Edits to an antibody Fv directed at a gliding motility-associated protein

The starting design was an antibody Fv modelled against the strands and loops of a gliding motility-associated C-terminal domain-containing protein from Cyclobacteriaceae. All structures, and all verdicts on whether an edit helped or hurt binding, came from computation and were not measured.

Target sequence: MIVRVTDRDGNTLDKFFEISRFRQDINEIEVFNTFTPDGDGMNDTWGVPEIRFYRGARVQVFERSGERVFYTEDPDVRWDGTYQGKELPVGTYYWVLELRETGETRRGMLNLIRK

Starting design: VH: QVQLVQSGAEVKKPGSSVKVSCKASGGSLGVHRYSWVRQAPGQGLEWMGWIMPIIGLPNYAQKFQGRVIITADESSNTAYMELNSLKSEDTAVYYCAKSLGYDDNDPYKPLGGGMEIWGQGTMVTVSS VL: DIVLTQTPLSLPVSLGDQASISCRSSQSLLNYFGYNSLHWYLQKPGQSPKLLIYKASNRASGVPDRFSGSGSGTDFTLKISRVEAEDLGVYFCSQDVNPDSITFGAGTKLELK

Backbone model:
């Protein structure tokens, strides 16, 4: 499907769209279990960008007392290891990935490391 | 509102085991933390451990490490606590309790360890 | 383990009185998220405990506004502005600043004179 966008000056841009099926198997999503929010430019954030291919996916991260420290339905939103602007301690956190329409879930540990 | 319904009273001999169930009704087990707390006759409250069923990892009080097994079955919305090698001092009412949680429509609702909903309790009597 | 000390252990009252119950902790209950992990429960005779106050000062759903919680760090207070008959029972404080070691106070029995 081709969509032509014209601005107010008459310039055009053709945008190609491919209608894609959403993926069905939540187990195919790669979820990394470690990140290092230490400001070195490498693995400073954590996310699950592949949720863009799934309908109704959400990602949550919990700390071991049960507080939810991260929540997103947006594949482009990533966690920097903070909660309300405050850096969280190094240690093990728990991620939960859920397809809200089917109730399918995956879960795992997430290691937050600094230096 | 979620309700927690526990299995019935049990009489056990020393050295045996007991497994108490805690069924959630009116909602899924979800992201909630389910704690097990006991109360010996005439005594205060004693925390035994908890589980977050969606994560599936239990956490046990040091006193019960090695004797307690806490599990959850999301398909039946039921949490379980098994206490092994029973002694007479294990005679108590055993409670399951659900902490405050997040639902699908309130991602900003704060969570804490406060135990919002309690089961009715299960009396376990250990005697010869 | 963090020890919670409640005072008094018994609090005789008349209906309509103001009541005040103290919970003191052996360590600070202020957690990394910036709140006090201190909660208050009421257990009426023959019943399960009921959550009244969570995170030191927040009333649980359905709890009347005559109940208020205050304090921070190691010193916490539960107040009942006007005691009613349904308020009688045993009050417990509890902490989970470290979720590996949840503890309770010994309880305060609120009873009629």
């Amino acid at each position: 499907m081709i969509v032509r966008v014209t601005d107010r000056d008459g310039n055009t841009l053709d945008k190609f769209f491919e209608i894609s099926r959403f993926r069905q198997d939540i187990n195919e999503i790669e979820v990394f279990n470690t990140f290092t929010p230490d400001g070195d430019g490498m693995n400073d954030t954590w996310g699950v960008p592949e949720i863009r291919f799934y309908r109704g996916a959400r990602v949550q991260v919990f700390e071991r007392s049960g507080e939810r420290v991260f929540y997103t339905e947006d594949p482009d939103v990533r966690w920097d290891g903070t909660y309300q602007g405050k850096e969280l301690p190094v240690g093990t956190y728990y991620w939960v990935l859920e397809l809200r329409e089917t109730g399918e879930t995956r879960r795992g540990m997430l290691n937050l490391i600094r230096k | 509102q979620v309700q927690l319904v526990q299995s019935g009273a049990e009489v056990k001999k020393p050295g045996s085991s007991v497994k108490v169930s805690c069924k959630a009704s009116g909602g899924s087990l979800g992201v909630h933390r389910y704690s097990w707390v006991r109360q010996a006759p005439g005594q205060g409250l004693e925390w035994m451990g908890w589980i977050m069923p969606i994560i599936g990892l239990p956490n046990y009080a040091q006193k019960f490490q090695g004797r307690v097994i806490i599990t959850a079955d999301e398909s039946s919305n039921t949490a379980y606590m098994e206490l092994n090698s029973l002694k007479s001092e294990d005679t108590a009412v055993y409670y399951c309790a659900k902490s405050l949680g997040y639902d699908d429509n309130d991602p900003y609702k704060p969570l804490g360890g406060g135990m919002e909903i309690w089961g009715q309790g299960t009396m376990v009597t250990v005697s010869s | 383990d963090i020890v919670l000390t409640q005072t008094p252990l018994s609090l005789p009252v008349s209906l309509g009185d103001q009541a005040s119950i103290s919970c003191r902790s052996s360590q600070s209950l202020l957690n990394y998220f910036g709140y006090n992990s201190l909660h208050w429960y009421l257990q009426k005779p023959g019943q399960s405990p009921k959550l009244l106050i969570y995170k030191a000062s927040n009333r649980a759903s359905g709890v009347p506004d005559r109940f208020s919680g205050s304090g921070s760090g190691t010193d916490f207070t539960l107040k009942i502005s006007r005691v009613e008959a349904e308020d009688l029972g045993v009050y417990f404080c509890s902490q989970d600043v470290n979720p590996d070691s949840i503890t309770f106070g010994a309880g305060t029995k609120l009873e009629l004179k």

Binder residues are labelled heavy or light and numbered sequentially along each chain. At the start, heavy M52, I54, I55 and L57 of CDR-H2 covered a hydrophobic patch that included target F62, Y94 and V96, and heavy V31 also touched it. Light Y32 and F33 of CDR-L1 lay against the loop around target L88. Salt bridges joined heavy E74 to target R107, light K55 to target E67, and light D100 to target R64. Each candidate was built from, and compared with, the best design so far, called the parent sequence.

(1) Heavy D104G with light F33Q was strongly disfavored by the calculation. Light F33 had rested against target E63, E67, V69, Y83 and L88, whereas heavy D104 had only grazed target Y71. The candidate could not be placed reliably, so its contacts were unknown. Exchanging a well-packed ring for a polar amide was a plausible cause, although the edits were not separated.

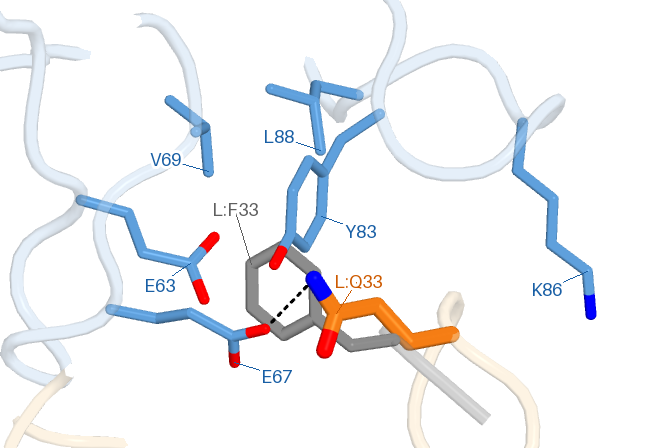
Light F33Q is shown with the old side chain in gray, the new one in orange, and target residues including V69, Y83 and L88 in blue. Only one of the repeated predictions is pictured each time, with dashes for its possible hydrogen bonds; the discussion ignores those that don't recur across predictions.

(2) Heavy V31Y, in CDR-H1, was predicted to boost binding and entered the parent sequence. Valine had contacted only target F62. Tyrosine kept that contact, lay against target Q60 and hydrogen-bonded to target R58, Q60 and E98. Heavy Y102 also gained contacts with target F62 and E67. A ring tipped with a hydroxyl appeared well suited to this boundary between hydrophobic and polar surface.

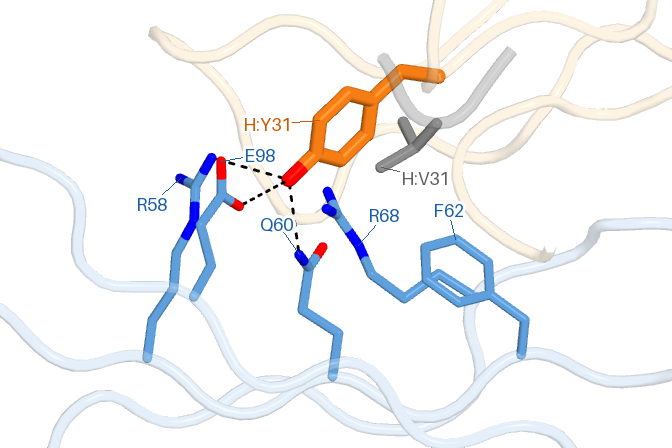
Heavy V31Y is shown with target R58, Q60, F62 and E98.

(3) The candidate carrying heavy L57I and light N98L ranked higher, and both edits were carried forward. Heavy I57 touched target Y94, as leucine had. Light N98 had brushed target R64, but its replacement made no persistent contact, and heavy Y31 lost its hydrogen bond to target R58. These contacts did not explain the gain.

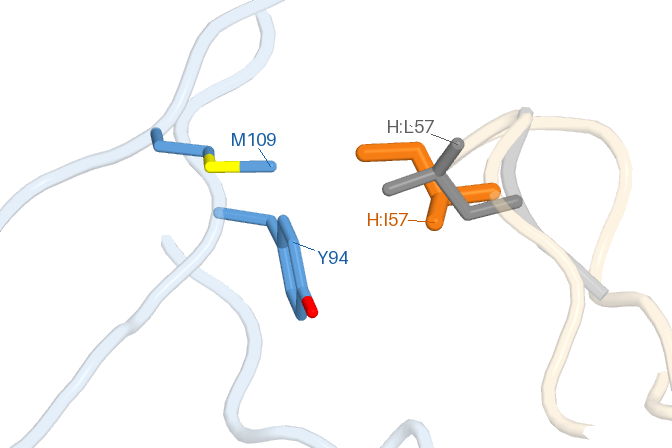
Heavy L57I is shown beside target Y94 and M109.

(4) Heavy I54Y combined with light F33H ranked far lower, leaving the parent sequence unchanged. Heavy Y54 kept the contact with target V96 and the backbone hydrogen bond to target R107 but no longer met target F62. Light H33 gained a hydrogen bond to target E63 and lost target V69, while light Y32 lost its backbone bond to target K86. The new polar contact probably could not offset poorer hydrophobic packing at the two sites.

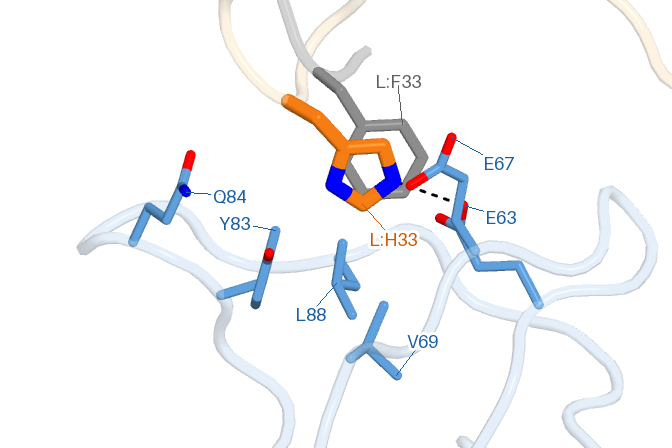
Light F33H is shown among target E63, E67, V69 and Y83.

(5) Heavy I54Y, D106N and P110N together were predicted to diminish binding and were not kept. Heavy Y54 again lacked isoleucine's contact with target F62. In CDR-H3, heavy position 106 stayed at the fringe of target R68, and heavy position 110 lost a marginal contact with target E67. The recurring loss suggested that isoleucine fitted the patch better than bulky tyrosine, though that edit was never tested alone.

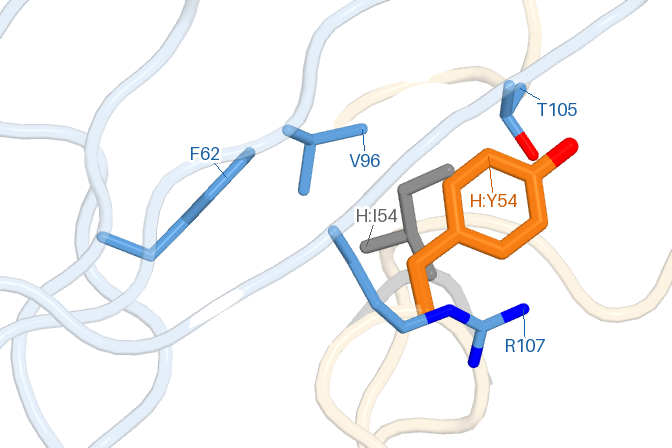
Heavy I54Y is shown with target F62, V96 and R107.

(6) With heavy I55S, heavy G112D and light Y35G, predicted binding fell sharply, and the parent sequence stood. Heavy I55 had covered target F62 and Y94, light Y35 had hydrogen-bonded to target E67, and heavy G112 had made no lasting contact. No dependable model of the new complex emerged. Shortening two contacting side chains could have been responsible, as could placing a charge at a loop glycine.

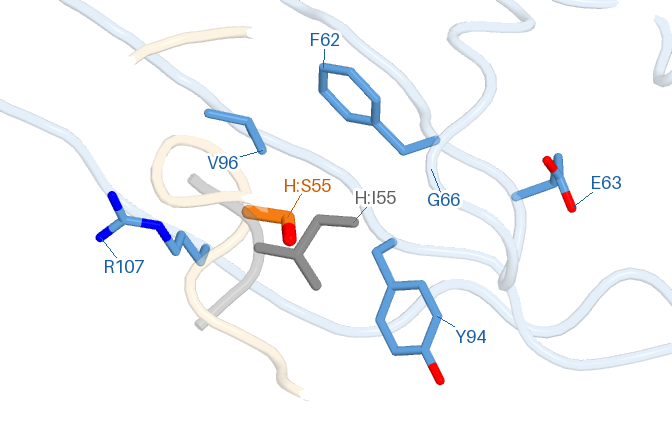
Heavy I55S is shown near target F62, Y94 and V96.

(7) Light P99N and D100L, both in CDR-L3, were heavily disfavored by the calculation and discarded. Proline had lain against target R64 and S65; asparagine retained only the serine, adding a hydrogen bond to it. Leucine still touched target R64 but could not form aspartate's salt bridge. Loss of the charge pair, of proline's restraint on the loop, or of both may have caused the drop.

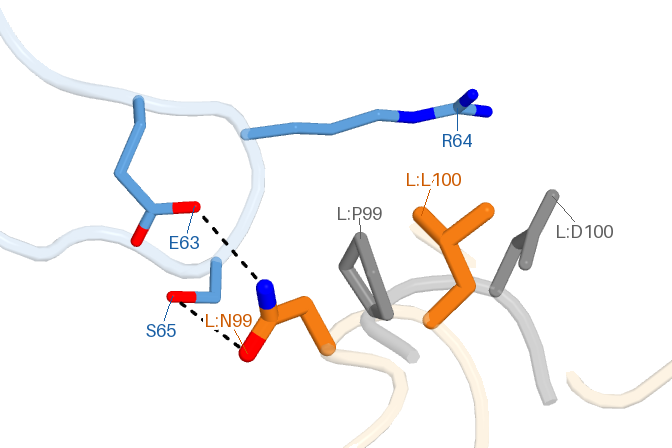
Light P99N and D100L are shown with target E63, R64 and S65.

(8) Heavy M52Y, D106E and K109W gave a candidate that ranked lower and was set aside. Tyrosine contacted target F62 and G66, as methionine had, and heavy position 106 still only skimmed target R68. Tryptophan grazed target Y83, where lysine had had no stable partner, and heavy Y31 regained its bond to target R58. The contacts offered no clear reason for the decline.

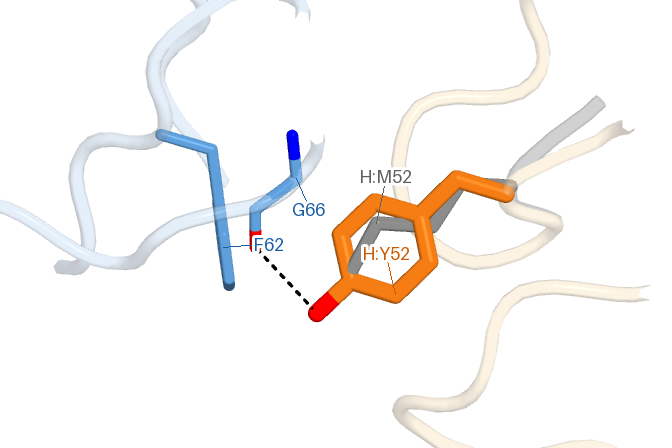
Heavy M52Y is shown against target F62 and G66.

(9) Heavy P58I, light S37Y and the reversion light L98N were favored by the calculation and passed into the parent sequence. None of the replaced residues had held a contact, and of the new ones only light Y37 did, by hydrogen-bonding to target E67. Heavy Y31 gained target V96, heavy Y102 bonded to the backbone of target G66, and heavy D104 paired with target R68. Meanwhile heavy I54 left target F62, light Y35 lost its bond to target E67, and light D100 lost its salt bridge to target R64, so those contacts were evidently dispensable here. Tyrosine's longer reach may have helped, but the gain belonged to the set.

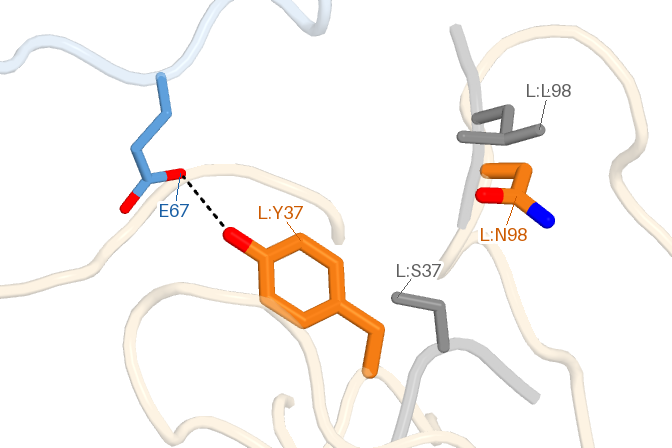
Light S37Y and L98N are shown with target E67.

(10) The combination of heavy E116D, light N58D and light D96G ranked higher and became the parent sequence. None of these positions engaged the target consistently, before or after. Heavy L111 gained a backbone hydrogen bond to target E67, while heavy Y102 lost its bond to target G66. The salt bridges from heavy D104 to target R68 and from light K55 to target E67 also disappeared. An indirect effect on loop shape was possible, but the contacts did not account for the result.

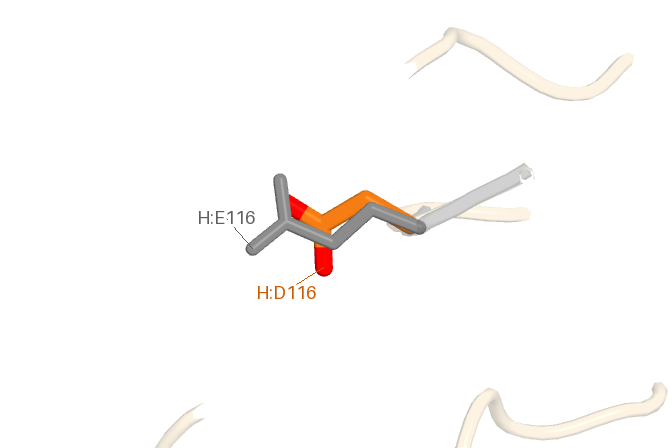
Heavy E116D is shown, with no target residue near enough to be drawn.

(11) Heavy Y31V with heavy D116Q was disfavored by the calculation, and neither edit was retained. Valine touched only target F62, giving up tyrosine's hydrogen bonds to target Q60 and E98 and its packing against those residues and target V96. Heavy position 116 had no regular target partner in either form. The result agreed with candidate 2, although the second edit may have contributed.

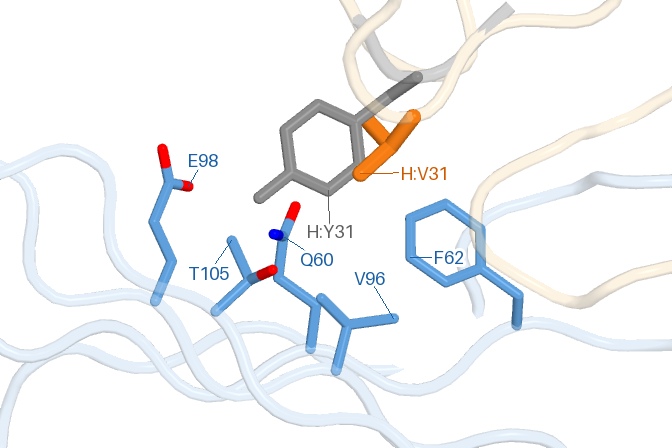
Heavy Y31V is shown with target Q60, F62, V96 and E98.

(12) Heavy I55L, P110N and G112A ranked below the parent sequence and were dropped. Leucine preserved the contacts with target F62 and Y94, and alanine preserved the backbone bond to target E67. Asparagine hydrogen-bonded to that glutamate, which proline had scarcely reached. Heavy Y102 and light Y32 gained packing, but heavy E74 lost its salt bridge to target R107, and heavy Y108 lost its bond to target Y71 and its packing against target Y83. These indirect losses may have outweighed the gains.

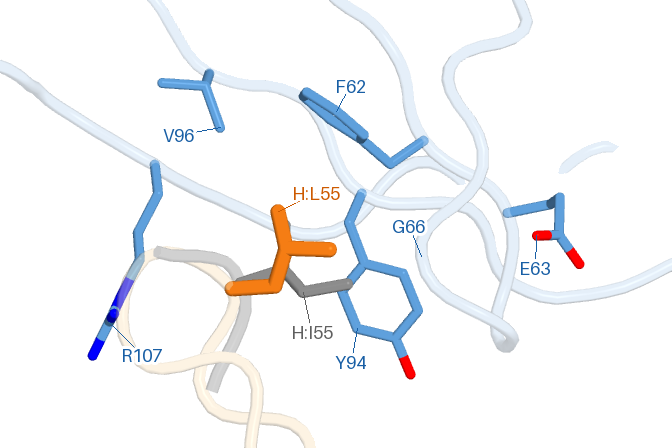
Heavy I55L is shown near target F62, Y94 and R107.

(13) Heavy I54P, heavy K109Q and light F33W were predicted to diminish binding greatly and were rejected. Proline kept the backbone bond to target R107 but lost isoleucine's packing against target V96 and R107. Tryptophan held target Y83 and L88 but not K86, and heavy position 109 remained peripheral. Heavy I55 shifted from target Y94 to V96, heavy I57 picked up target R64, and heavy P107 and Y108 lost hydrogen bonds to target R68 and Y71, respectively. A smaller side chain at one site and a larger one at the other may have unsettled the whole fit.

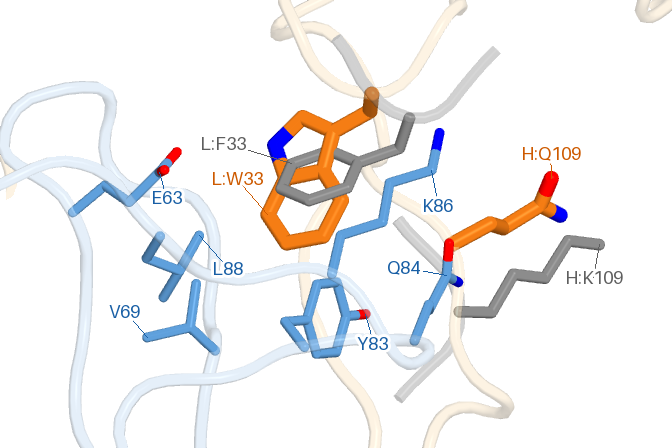
Light F33W and heavy K109Q are shown with target Y83, Q84, K86 and L88.

(14) The candidate with heavy G112N and light F33L ranked lower, so the parent sequence was retained. Asparagine lost glycine's backbone bond to target E67, and leucine kept target Y83 and K86 but not L88. Light Y32 gained contacts with target E63 and L88. However, heavy Y31 lost target V96, and heavy Y102 and Y108 lost bonds to target E67 and Y71, respectively. A distorted CDR-H3 or the missing aromatic ring could each have contributed.

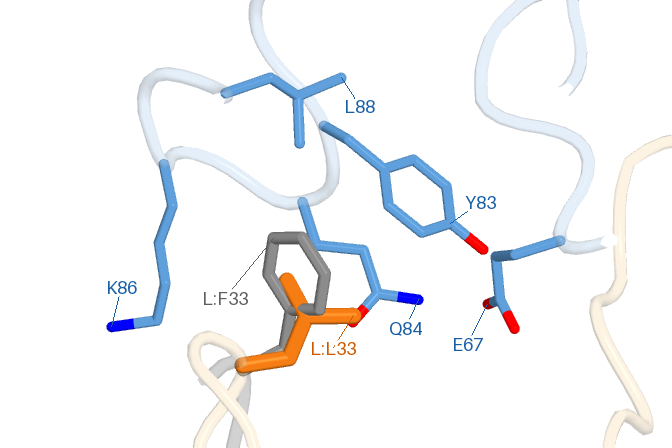
Light F33L is shown beside target Y83, K86 and L88.

Candidate 10 was the best design overall and ranked far higher than the start. It carried heavy V31Y, L57I, P58I and E116D with light S37Y, N58D and D96G, and its interface was predicted with confidence.

Final design: VH: QVQLVQSGAEVKKPGSSVKVSCKASGGSLGYHRYSWVRQAPGQGLEWMGWIMPIIGIINYAQKFQGRVIITADESSNTAYMELNSLKSEDTAVYYCAKSLGYDDNDPYKPLGGGMDIWGQGTMVTVSS VL: DIVLTQTPLSLPVSLGDQASISCRSSQSLLNYFGYNYLHWYLQKPGQSPKLLIYKASDRASGVPDRFSGSGSGTDFTLKISRVEAEDLGVYFCSQGVNPDSITFGAGTKLELK

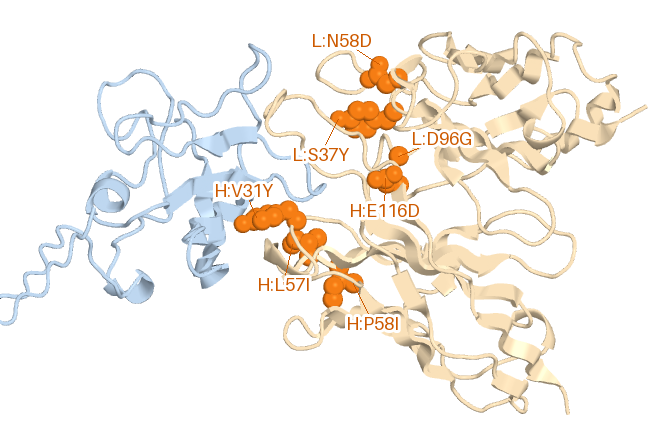
The whole final complex is shown with the target in pale blue, the binder in pale orange, and side chains that differ from the start as orange spheres.

On the target's strands, the predictions favored tyrosine at heavy 31, covering target F62 and V96 while bonding to target Q60 and E98. This was the only gain traced to a single edit. Beside it, they favored nonaromatic hydrophobic side chains, heavy M52, I54, I55 and I57, over target F62, Y94 and V96, with the CDR-H2 backbone and acidic heavy E74 holding target R107.

On the target's loops, the favored design surrounded target E67 with hydrogen-bond donors: light Y37, heavy Y102, and the backbone of heavy L111 and G112. It also set the aromatic rings of light F33 and heavy Y108 against target Y83. The predictions argued against replacing light F33, whether with a polar, aliphatic or larger aromatic residue, and against altering heavy M52, I54, I55, P110 or G112, or light P99 and D100 together. Those cautions all came from combined edits, so the cost at any one position remained uncertain.